# Nanobody edits at the surface of a Terrabacteria group transferase

The target is a transferase from the Terrabacteria group, possibly a single domain of it: MERLCELGTAYGVGAAWIESGMNRGATLFTVELDAGRAGAARNLFADNIAVEVATGDWSLALQRGPFDLLFSDGGPKRQPGDPEKLLPLLRPGGVLVLDDYTPGYGEDVSRQIWLENPAYRAVEVMLTSSSSAIVATRR

The starting nanobody, numbered sequentially rather than by an antibody scheme, is: QVQLVESGGGLVQAGGSLRLSCAASGFTFPIDLMAWYRQAPGKEREWVAAIKMRSGVTKYADSVKGRFTISRDNAKNTVYLQMNSLKPEDTAVYYCYVLSELLYWGQGTQVTVSA

Computed backbone of the complex, before any changes:
Amino acid sequence: MERLCELGTAYGVGAAWIESGMNRGATLFTVELDAGRAGAARNLFADNIAVEVATGDWSLALQRGPFDLLFSDGGPKRQPGDPEKLLPLLRPGGVLVLDDYTPGYGEDVSRQIWLENPAYRAVEVMLTSSSSAIVATRR
Amino acid sequence: QVQLVESGGGLVQAGGSLRLSCAASGFTFPIDLMAWYRQAPGKEREWVAAIKMRSGVTKYADSVKGRFTISRDNAKNTVYLQMNSLKPEDTAVYYCYVLSELLYWGQGTQVTVSA
């Protein structure tokens, strides 16, 4: 059974896109800090047993993990030590997707902590001429 | 404050039945989902069954389909797991899981199925 996680549900648009591509037996756990946004997302998925929406800090996902696939729009991302915070959320071989990077914007710490981290096999993937994502597989 | 009280575990012979209960109290936010997980010695905790509290939609792990039934009693703020045709491989500690604003785990109740 595939176990998916999203950090940062917002109003549930991202979770709805993830849910539309899920295999039949897969589950999604998504967490949102803002109670109003989380409530709206929870109502959107009230009839979908495969989707769980939690209200609170990203670290709630630690109690529900580990996962096969993690999308991180909120929570740890750009600071030293952030990759280590997310390791327990992933099974070995699990995949993490980090969005909203700008290609060609220098060799900064916010990329290097992923791309040079020995705990991951990470690459930066160009999405457009002005946007990219980091895809990291936990070793 | 918030409390989960699991009950109904015990020792039963193969082919027998047990009914687990999880009584939830002290919640100030709506409960979205309740579930049962189980953990056998030397194994990882695994999902067994879940119910969405508003819609009543249920889902079961393949290993228990047709034998286990999850249900709810809103008057008692309680969910049940009816376990029929029990097998020795069903032996585990069974945990109640509640998703409200936050997530909550029960202390667990032991189910032992003898051959």

All structures and effects on binding are computed estimates, presumably reasonable but not measured.

## CDR2 and the flanking loops

The first mutant changes binder Asp32 to Gln and Lys52 to Met. Asp32, in CDR1, lies against target Arg42, while Lys52, in CDR2, hydrogen-bonds to the backbone of target Phe45 and Val51 and touches Ile49. The pair is computed to be unfavorable. No reliable pose emerges, perhaps because methionine cannot donate those hydrogen bonds, although the loss of aspartate's charge may also matter.

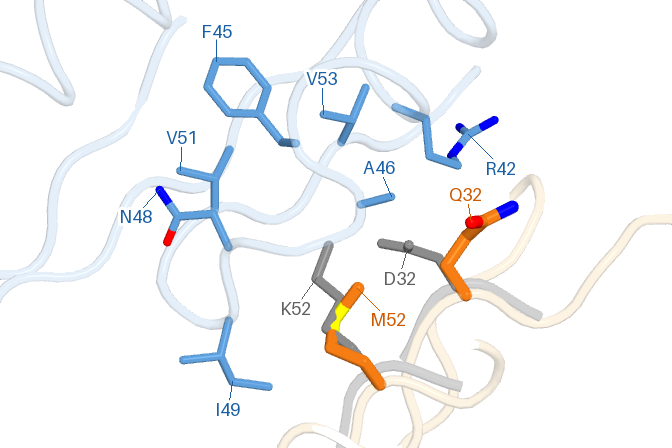
Lys52 to Met and Asp32 to Gln on the earlier pose, with old side chains gray, new ones orange, and target residues, including Arg42, Phe45 and Val51, blue. Only one of the repeated predictions is pictured each time, with dashes for its possible hydrogen bonds; the discussion ignores those that don't recur across predictions.

Binder Lys52 to Tyr is next combined with Leu102 to Met, replacing the same backbone-binding lysine and a CDR3 leucine that rests on target Leu60. The modelled interface deteriorates, and the binder's placement becomes uncertain. A rigid ring may fit poorly where lysine's flexible chain reaches the backbone, but the two edits cannot be separated.

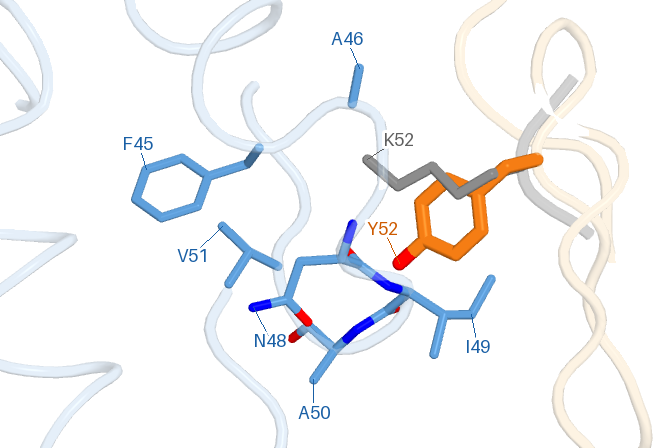
Lys52 to Tyr on the earlier pose, beside target Phe45, Ile49 and Val51.

Binder Ser100, in CDR3, only grazes target Arg42. Changing Ser100 to Arg is computed to be unfavorable and yields no dependable pose. Repulsion between the two arginines is possible, though so slight an original contact explains little.

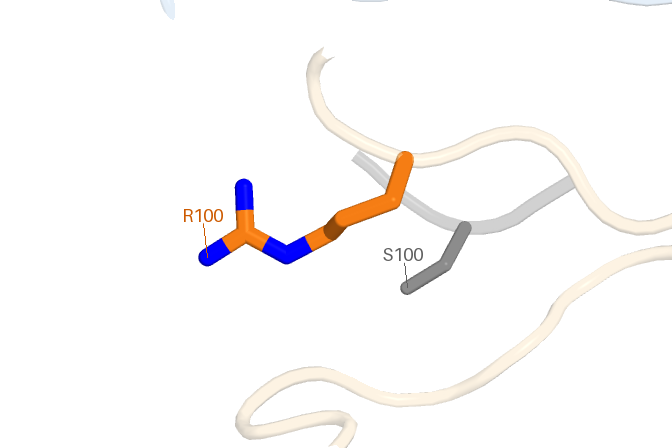
Ser100 to Arg on the earlier pose, with no target residue near enough to draw.

A single edit, binder Lys52 to Asn, puts an amide in place of the amine that bonds to target Phe45 and Val51. The modelled interface deteriorates, with no well-defined pose. Asparagine can donate hydrogen bonds but is short and neutral, suggesting that lysine's reach and charge matter here.

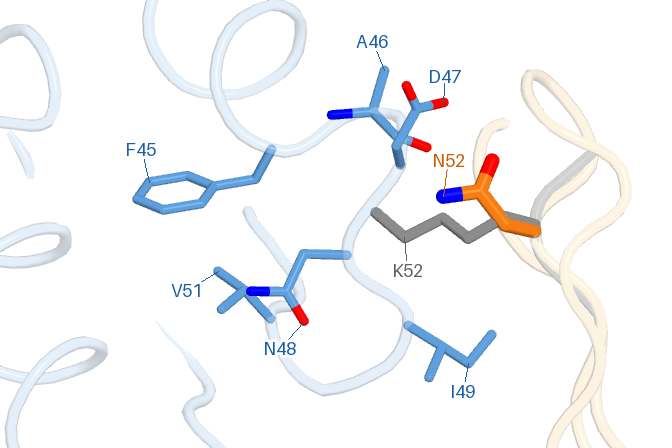
Lys52 to Asn on the earlier pose, near target Phe45, Ile49 and Val51.

## Contacts with target Ile49 and the surrounding surface

The next mutant carries binder Val57 to Arg and Leu103 to Val. Val57 lies on target Ile49, and Leu103 on target Phe29 and Gln63. Together the edits are computed to be unfavorable, and the complex cannot be placed with confidence. Either a charge beside the isoleucine or a shorter side chain at the aromatic ring could be responsible.

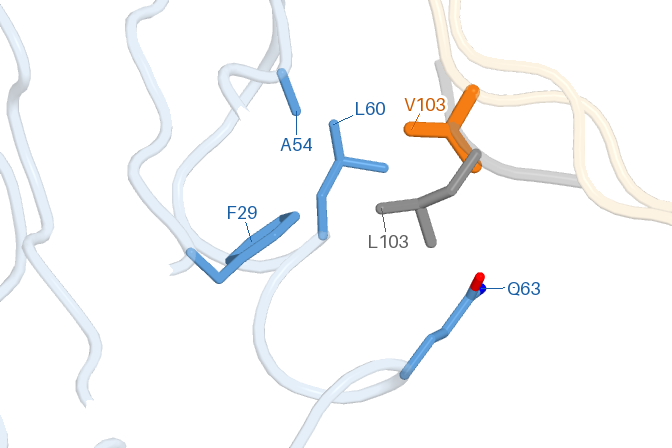
Leu103 to Val, with target Phe29, Leu60 and Gln63.

Binder Val57 to Asn, made alone, alters the same nonpolar contact with target Ile49. The modelled interface deteriorates and no clear pose remains. A polar amide is probably a poor partner for that hydrocarbon side chain.

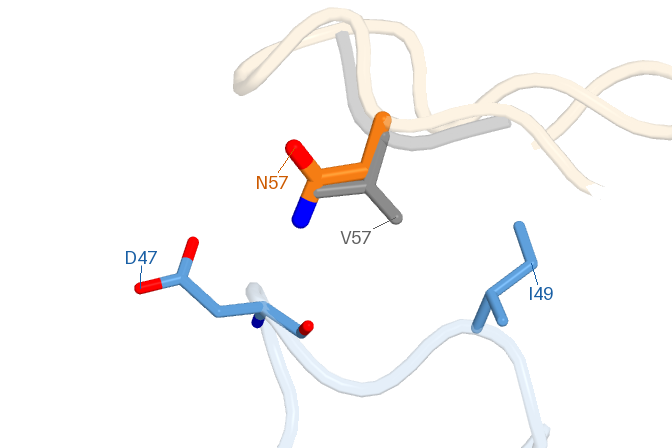
Val57 to Asn on the earlier pose, beside target Asp47 and Ile49.

Binder Arg54 hydrogen-bonds to target Asn43, and binder Leu99 covers target Glu52 and Ala54. The mutant with Arg54 to Lys and Leu99 to His is computed to be unfavorable. Without a trustworthy pose, the cause could be either lysine's more limited hydrogen bonding or a polar ring against the target strand.

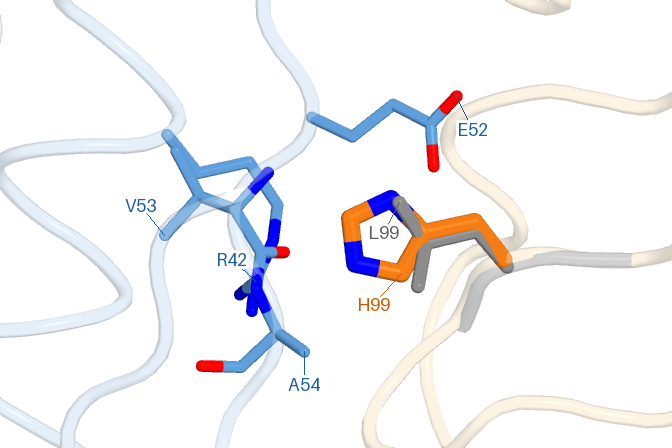
Leu99 to His on the earlier pose, facing target Glu52, Val53 and Ala54.

Binder Arg54 to Asp reverses the charge next to target Asn43. It comes with Tyr97 to Phe, at a residue that hydrogen-bonds to target Glu52 and leans on Arg64. The modelled interface deteriorates, leaving the docking unresolved. Neither new side chain can donate the original hydrogen bond, so either may contribute.

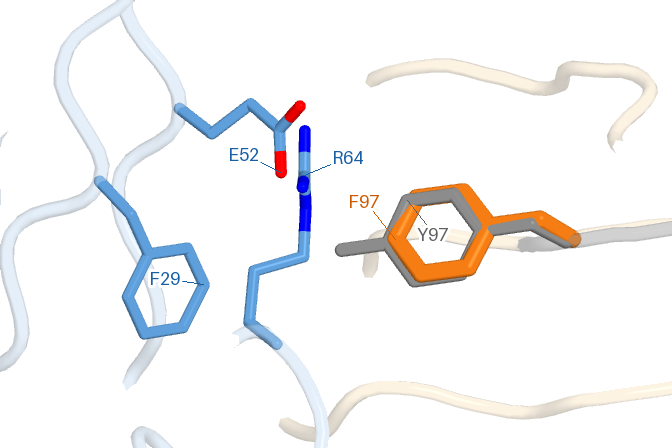
Tyr97 to Phe on the earlier pose, among target Phe29, Glu52 and Arg64.

Binder Lys59, in CDR2, touches target Ile49. Changing Lys59 to Asp is computed to be strongly favorable, and this mutant becomes the running best. Aspartate keeps the Ile49 contact. Elsewhere, binder Glu44 gains a salt bridge with target Arg91, binder Lys52 meets target Ala46, and binder Tyr97 settles against target Glu52. Binder Arg54 and Ser55 let go of target Asn43 and Asp47, respectively. Target Arg24 is near position 59, so an acid may suit the local charge better than lysine, although no direct salt bridge appears.

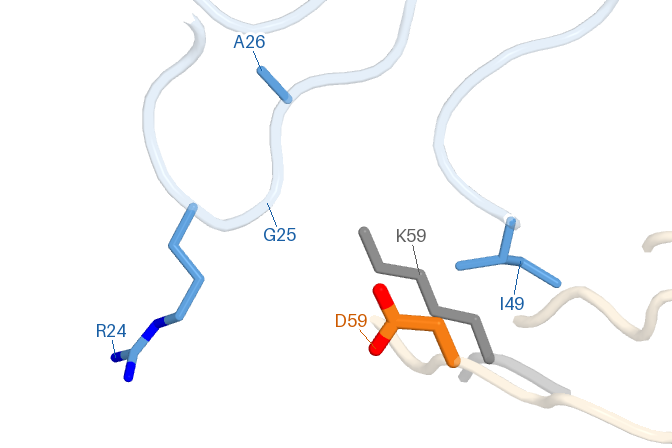
Lys59 to Asp, with target Arg24 and Ile49.

On this background, binder Val57 to Leu is paired with Asp59 to Phe. The valine now only brushes target Asp47 and Ile49, while the aspartate sits against Ile49. The modelled interface deteriorates sharply and has no convincing pose. Removing the acid may undo the preceding gain, though added bulk at either position could also interfere.

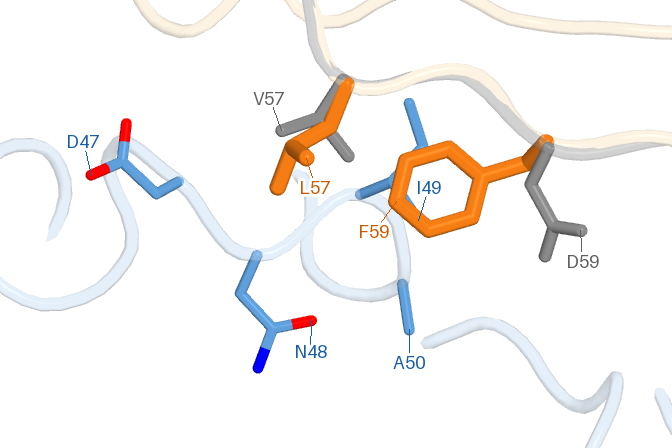
Asp59 to Phe and Val57 to Leu on the earlier pose, around target Asp47 and Ile49.

Another mutant changes binder Val57 to Met and Leu102 to Val, affecting the faint contacts with target Asp47 and Ile49 and the packing on target Leu60. The modelled interface improves, and both edits join Asp59 in the running best. Met57 lies against target Asp47, and Val102 still reaches Leu60. Methionine's flexible length may help it meet the loop, but neither edit can be credited alone.

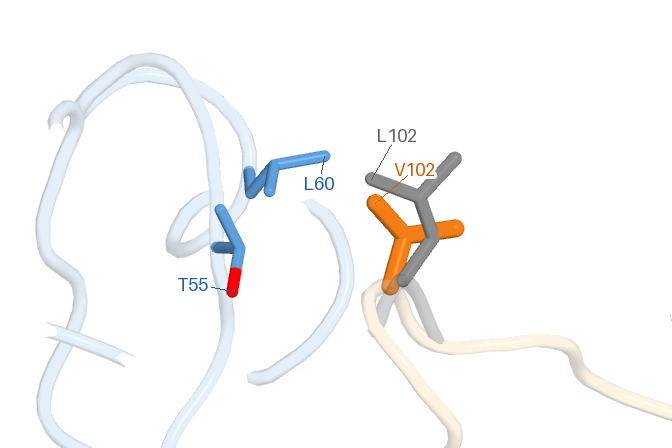
Leu102 to Val, beside target Thr55 and Leu60.

## CDR3 and the adjoining loops

In the running best, binder Leu103 nestles among target Phe29, Leu60, Gln63 and Arg64. The edit Leu103 to Ile is computed to be unfavorable. Isoleucine loses Leu60 while keeping the others. The two side chains are isomers, so branching nearer the backbone probably spoils the fit.

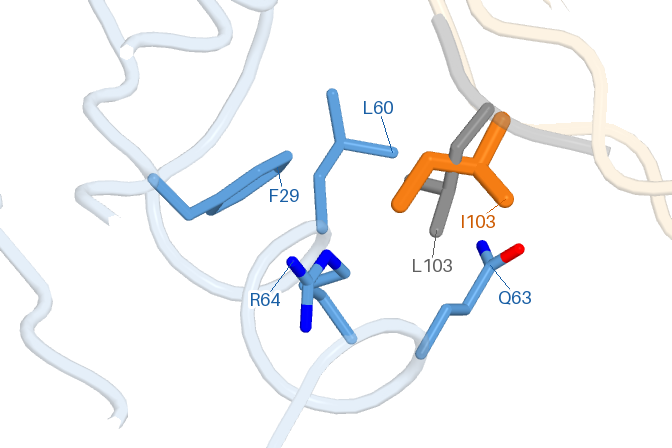
Leu103 to Ile, among target Phe29, Leu60, Gln63 and Arg64.

Binder Leu103 to Val is then tested by itself in the same pocket. Here the modelled interface deteriorates markedly. Valine retains only target Phe29, and a new contact between binder Leu99 and target Val53 does not compensate. Branched like isoleucine but smaller, valine apparently leaves more of the pocket unfilled.

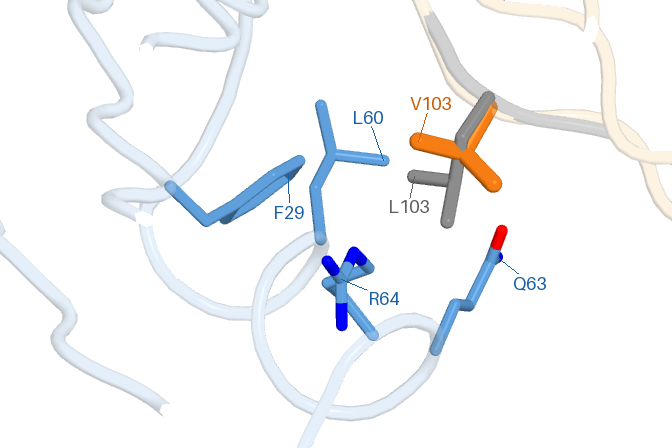
Leu103 to Val, among target Phe29, Leu60, Gln63 and Arg64.

Binder Leu33 to Val accompanies Lys52 to Thr. Leu33 makes only marginal contact with target Ile49 and Glu52, whereas Lys52 bonds to the backbone of target Phe45 and Val51 and lies along Ala46 and Ile49. This mutant is computed to be strongly unfavorable, with no credible pose. Threonine's short reach would fit the pattern of the other Lys52 replacements, although Val33 may share responsibility.

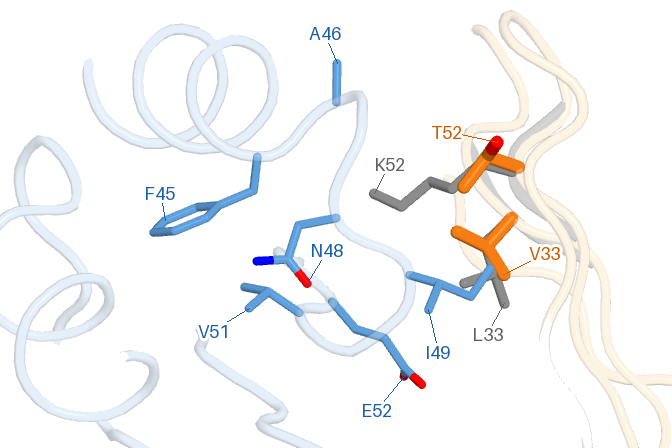
Lys52 to Thr and Leu33 to Val on the earlier pose, near target Phe45, Ile49, Val51 and Glu52.

Binder Ala50 rests on target Ile49, and binder Leu99 on target Glu52 and Ala54. With Ala50 to Pro and Leu99 to Gly, the modelled interface deteriorates. Proline maintains its contact, but glycine scarcely reaches Glu52. Binder Glu101 and Val102 stop packing on target Thr55 and Leu60, and binder Trp105 loses its hydrogen bond to the target Gln63 backbone. In CDR1, binder Phe29 gains target Ala35 and Thr55, and binder Asp32 bonds to the target Val53 backbone. The binder seems to shift, plausibly for want of leucine's support, though proline's role is not isolated.

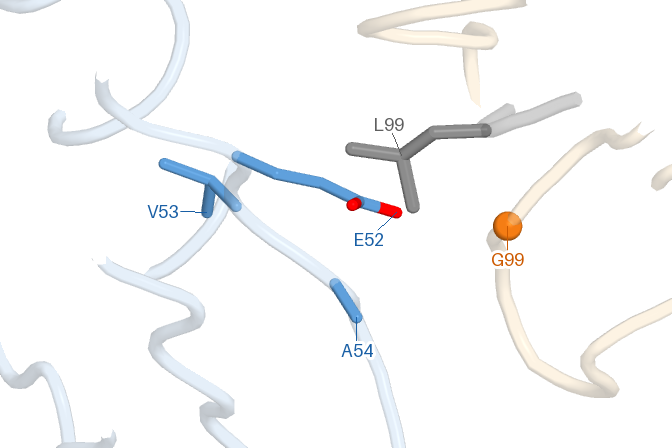
Leu99 to Gly, facing target Glu52, Val53 and Ala54.

The next mutant combines binder Asp59 to Leu with Glu101 to Tyr. Asp59 touches target Ile49. Glu101 forms a salt bridge with target Arg42 and holds target Thr55 through packing and hydrogen bonds, including a backbone-to-backbone link. The combination is computed to be highly unfavorable. Leu59 keeps Ile49, and Tyr101 keeps the packing and backbone link, but the salt bridge and the additional Thr55 bond disappear. Binder Asp32 also leaves target Arg42, while binder Lys52 and Tyr97 lose their bonds to target Phe45 and Arg64. Packing alone seems not to replace the acids, whose separate contributions remain unknown.

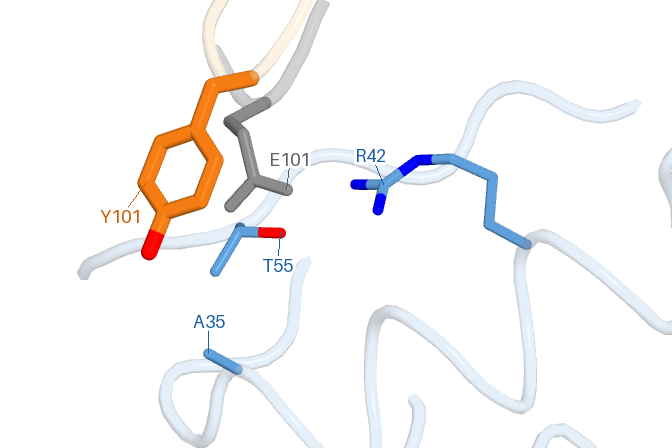
Glu101 to Tyr, with target Ala35, Arg42 and Thr55.

Binder Tyr97 both packs against and hydrogen-bonds to target Glu52 and Arg64. After the edit Tyr97 to His, the modelled interface deteriorates severely and no reliable placement is found. Histidine is probably too short to bridge these partners as tyrosine's ring and hydroxyl do.

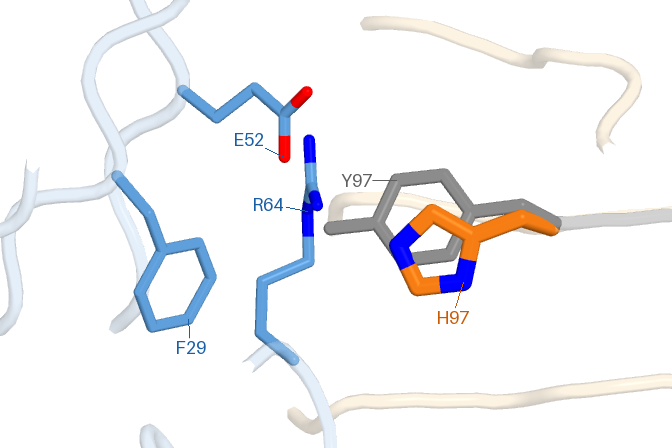
Tyr97 to His on the earlier pose, among target Phe29, Glu52 and Arg64.

Binder Leu99 to Ser puts a small polar group where leucine covers target Glu52 and Ala54. The edit is computed to be strongly unfavorable. Serine touches and hydrogen-bonds to Glu52 but gives up Ala54. Binder Glu101 loses its packing and backbone link with target Thr55, and binder Val102 leaves target Leu60. As in the glycine mutant, binder Phe29 and Asp32 gain target Ala35 and the Val53 backbone. The similar shift suggests that leucine's nonpolar bulk keeps CDR3 seated.

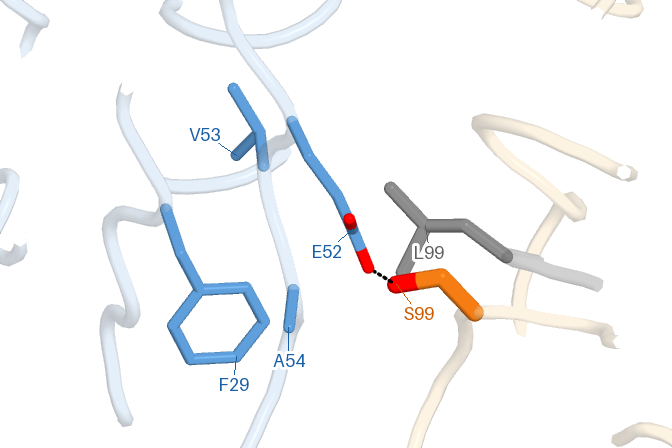
Leu99 to Ser, near target Phe29, Glu52 and Ala54.

## The interface as a whole

The best design overall carries Val57 to Met, Lys59 to Asp and Leu102 to Val. Its modelled interface improves greatly on the starting one, though it is predicted with only moderate confidence.

Its sequence is: QVQLVESGGGLVQAGGSLRLSCAASGFTFPIDLMAWYRQAPGKEREWVAAIKMRSGMTDYADSVKGRFTISRDNAKNTVYLQMNSLKPEDTAVYYCYVLSEVLYWGQGTQVTVSA

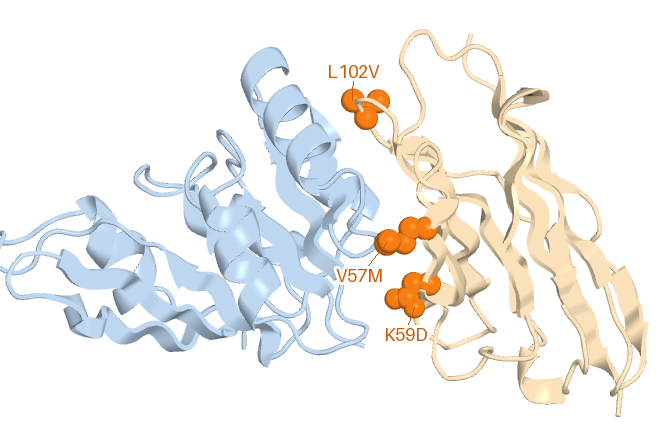
The final complex, with the target pale blue, the binder pale orange, and side chains that differ from the start as orange spheres.

In CDR2, the predictions favor a long, positively charged donor, binder Lys52, directed at the target backbone of Phe45 and Val51. They also favor a small acid at binder position 59, near target Ile49 and Arg24. Binder Met57 on target Asp47 and Val102 on target Leu60 are supported only as a pair.

In CDR3, they favor binder Tyr97 bridging target Glu52 and Arg64, Leu99 covering target Ala54, and Leu103 filling the pocket between target Phe29, Leu60, Gln63 and Arg64. Binder Glu101 appears well matched to target Arg42 and Thr55, though it is never edited alone. The framework adds polar contacts from binder Tyr37, Glu44, Arg45 and Trp105 to target Arg64, Arg91, Gly65 and Gln63, respectively. Binder Arg45 and Lys65 remain near the like charges of target Arg3 and Arg24, with untested consequences.

The predictions argue against shortening binder Lys52, Tyr97 or Leu99, branching position 103 close to the backbone, and placing asparagine at 57 or arginine at 100.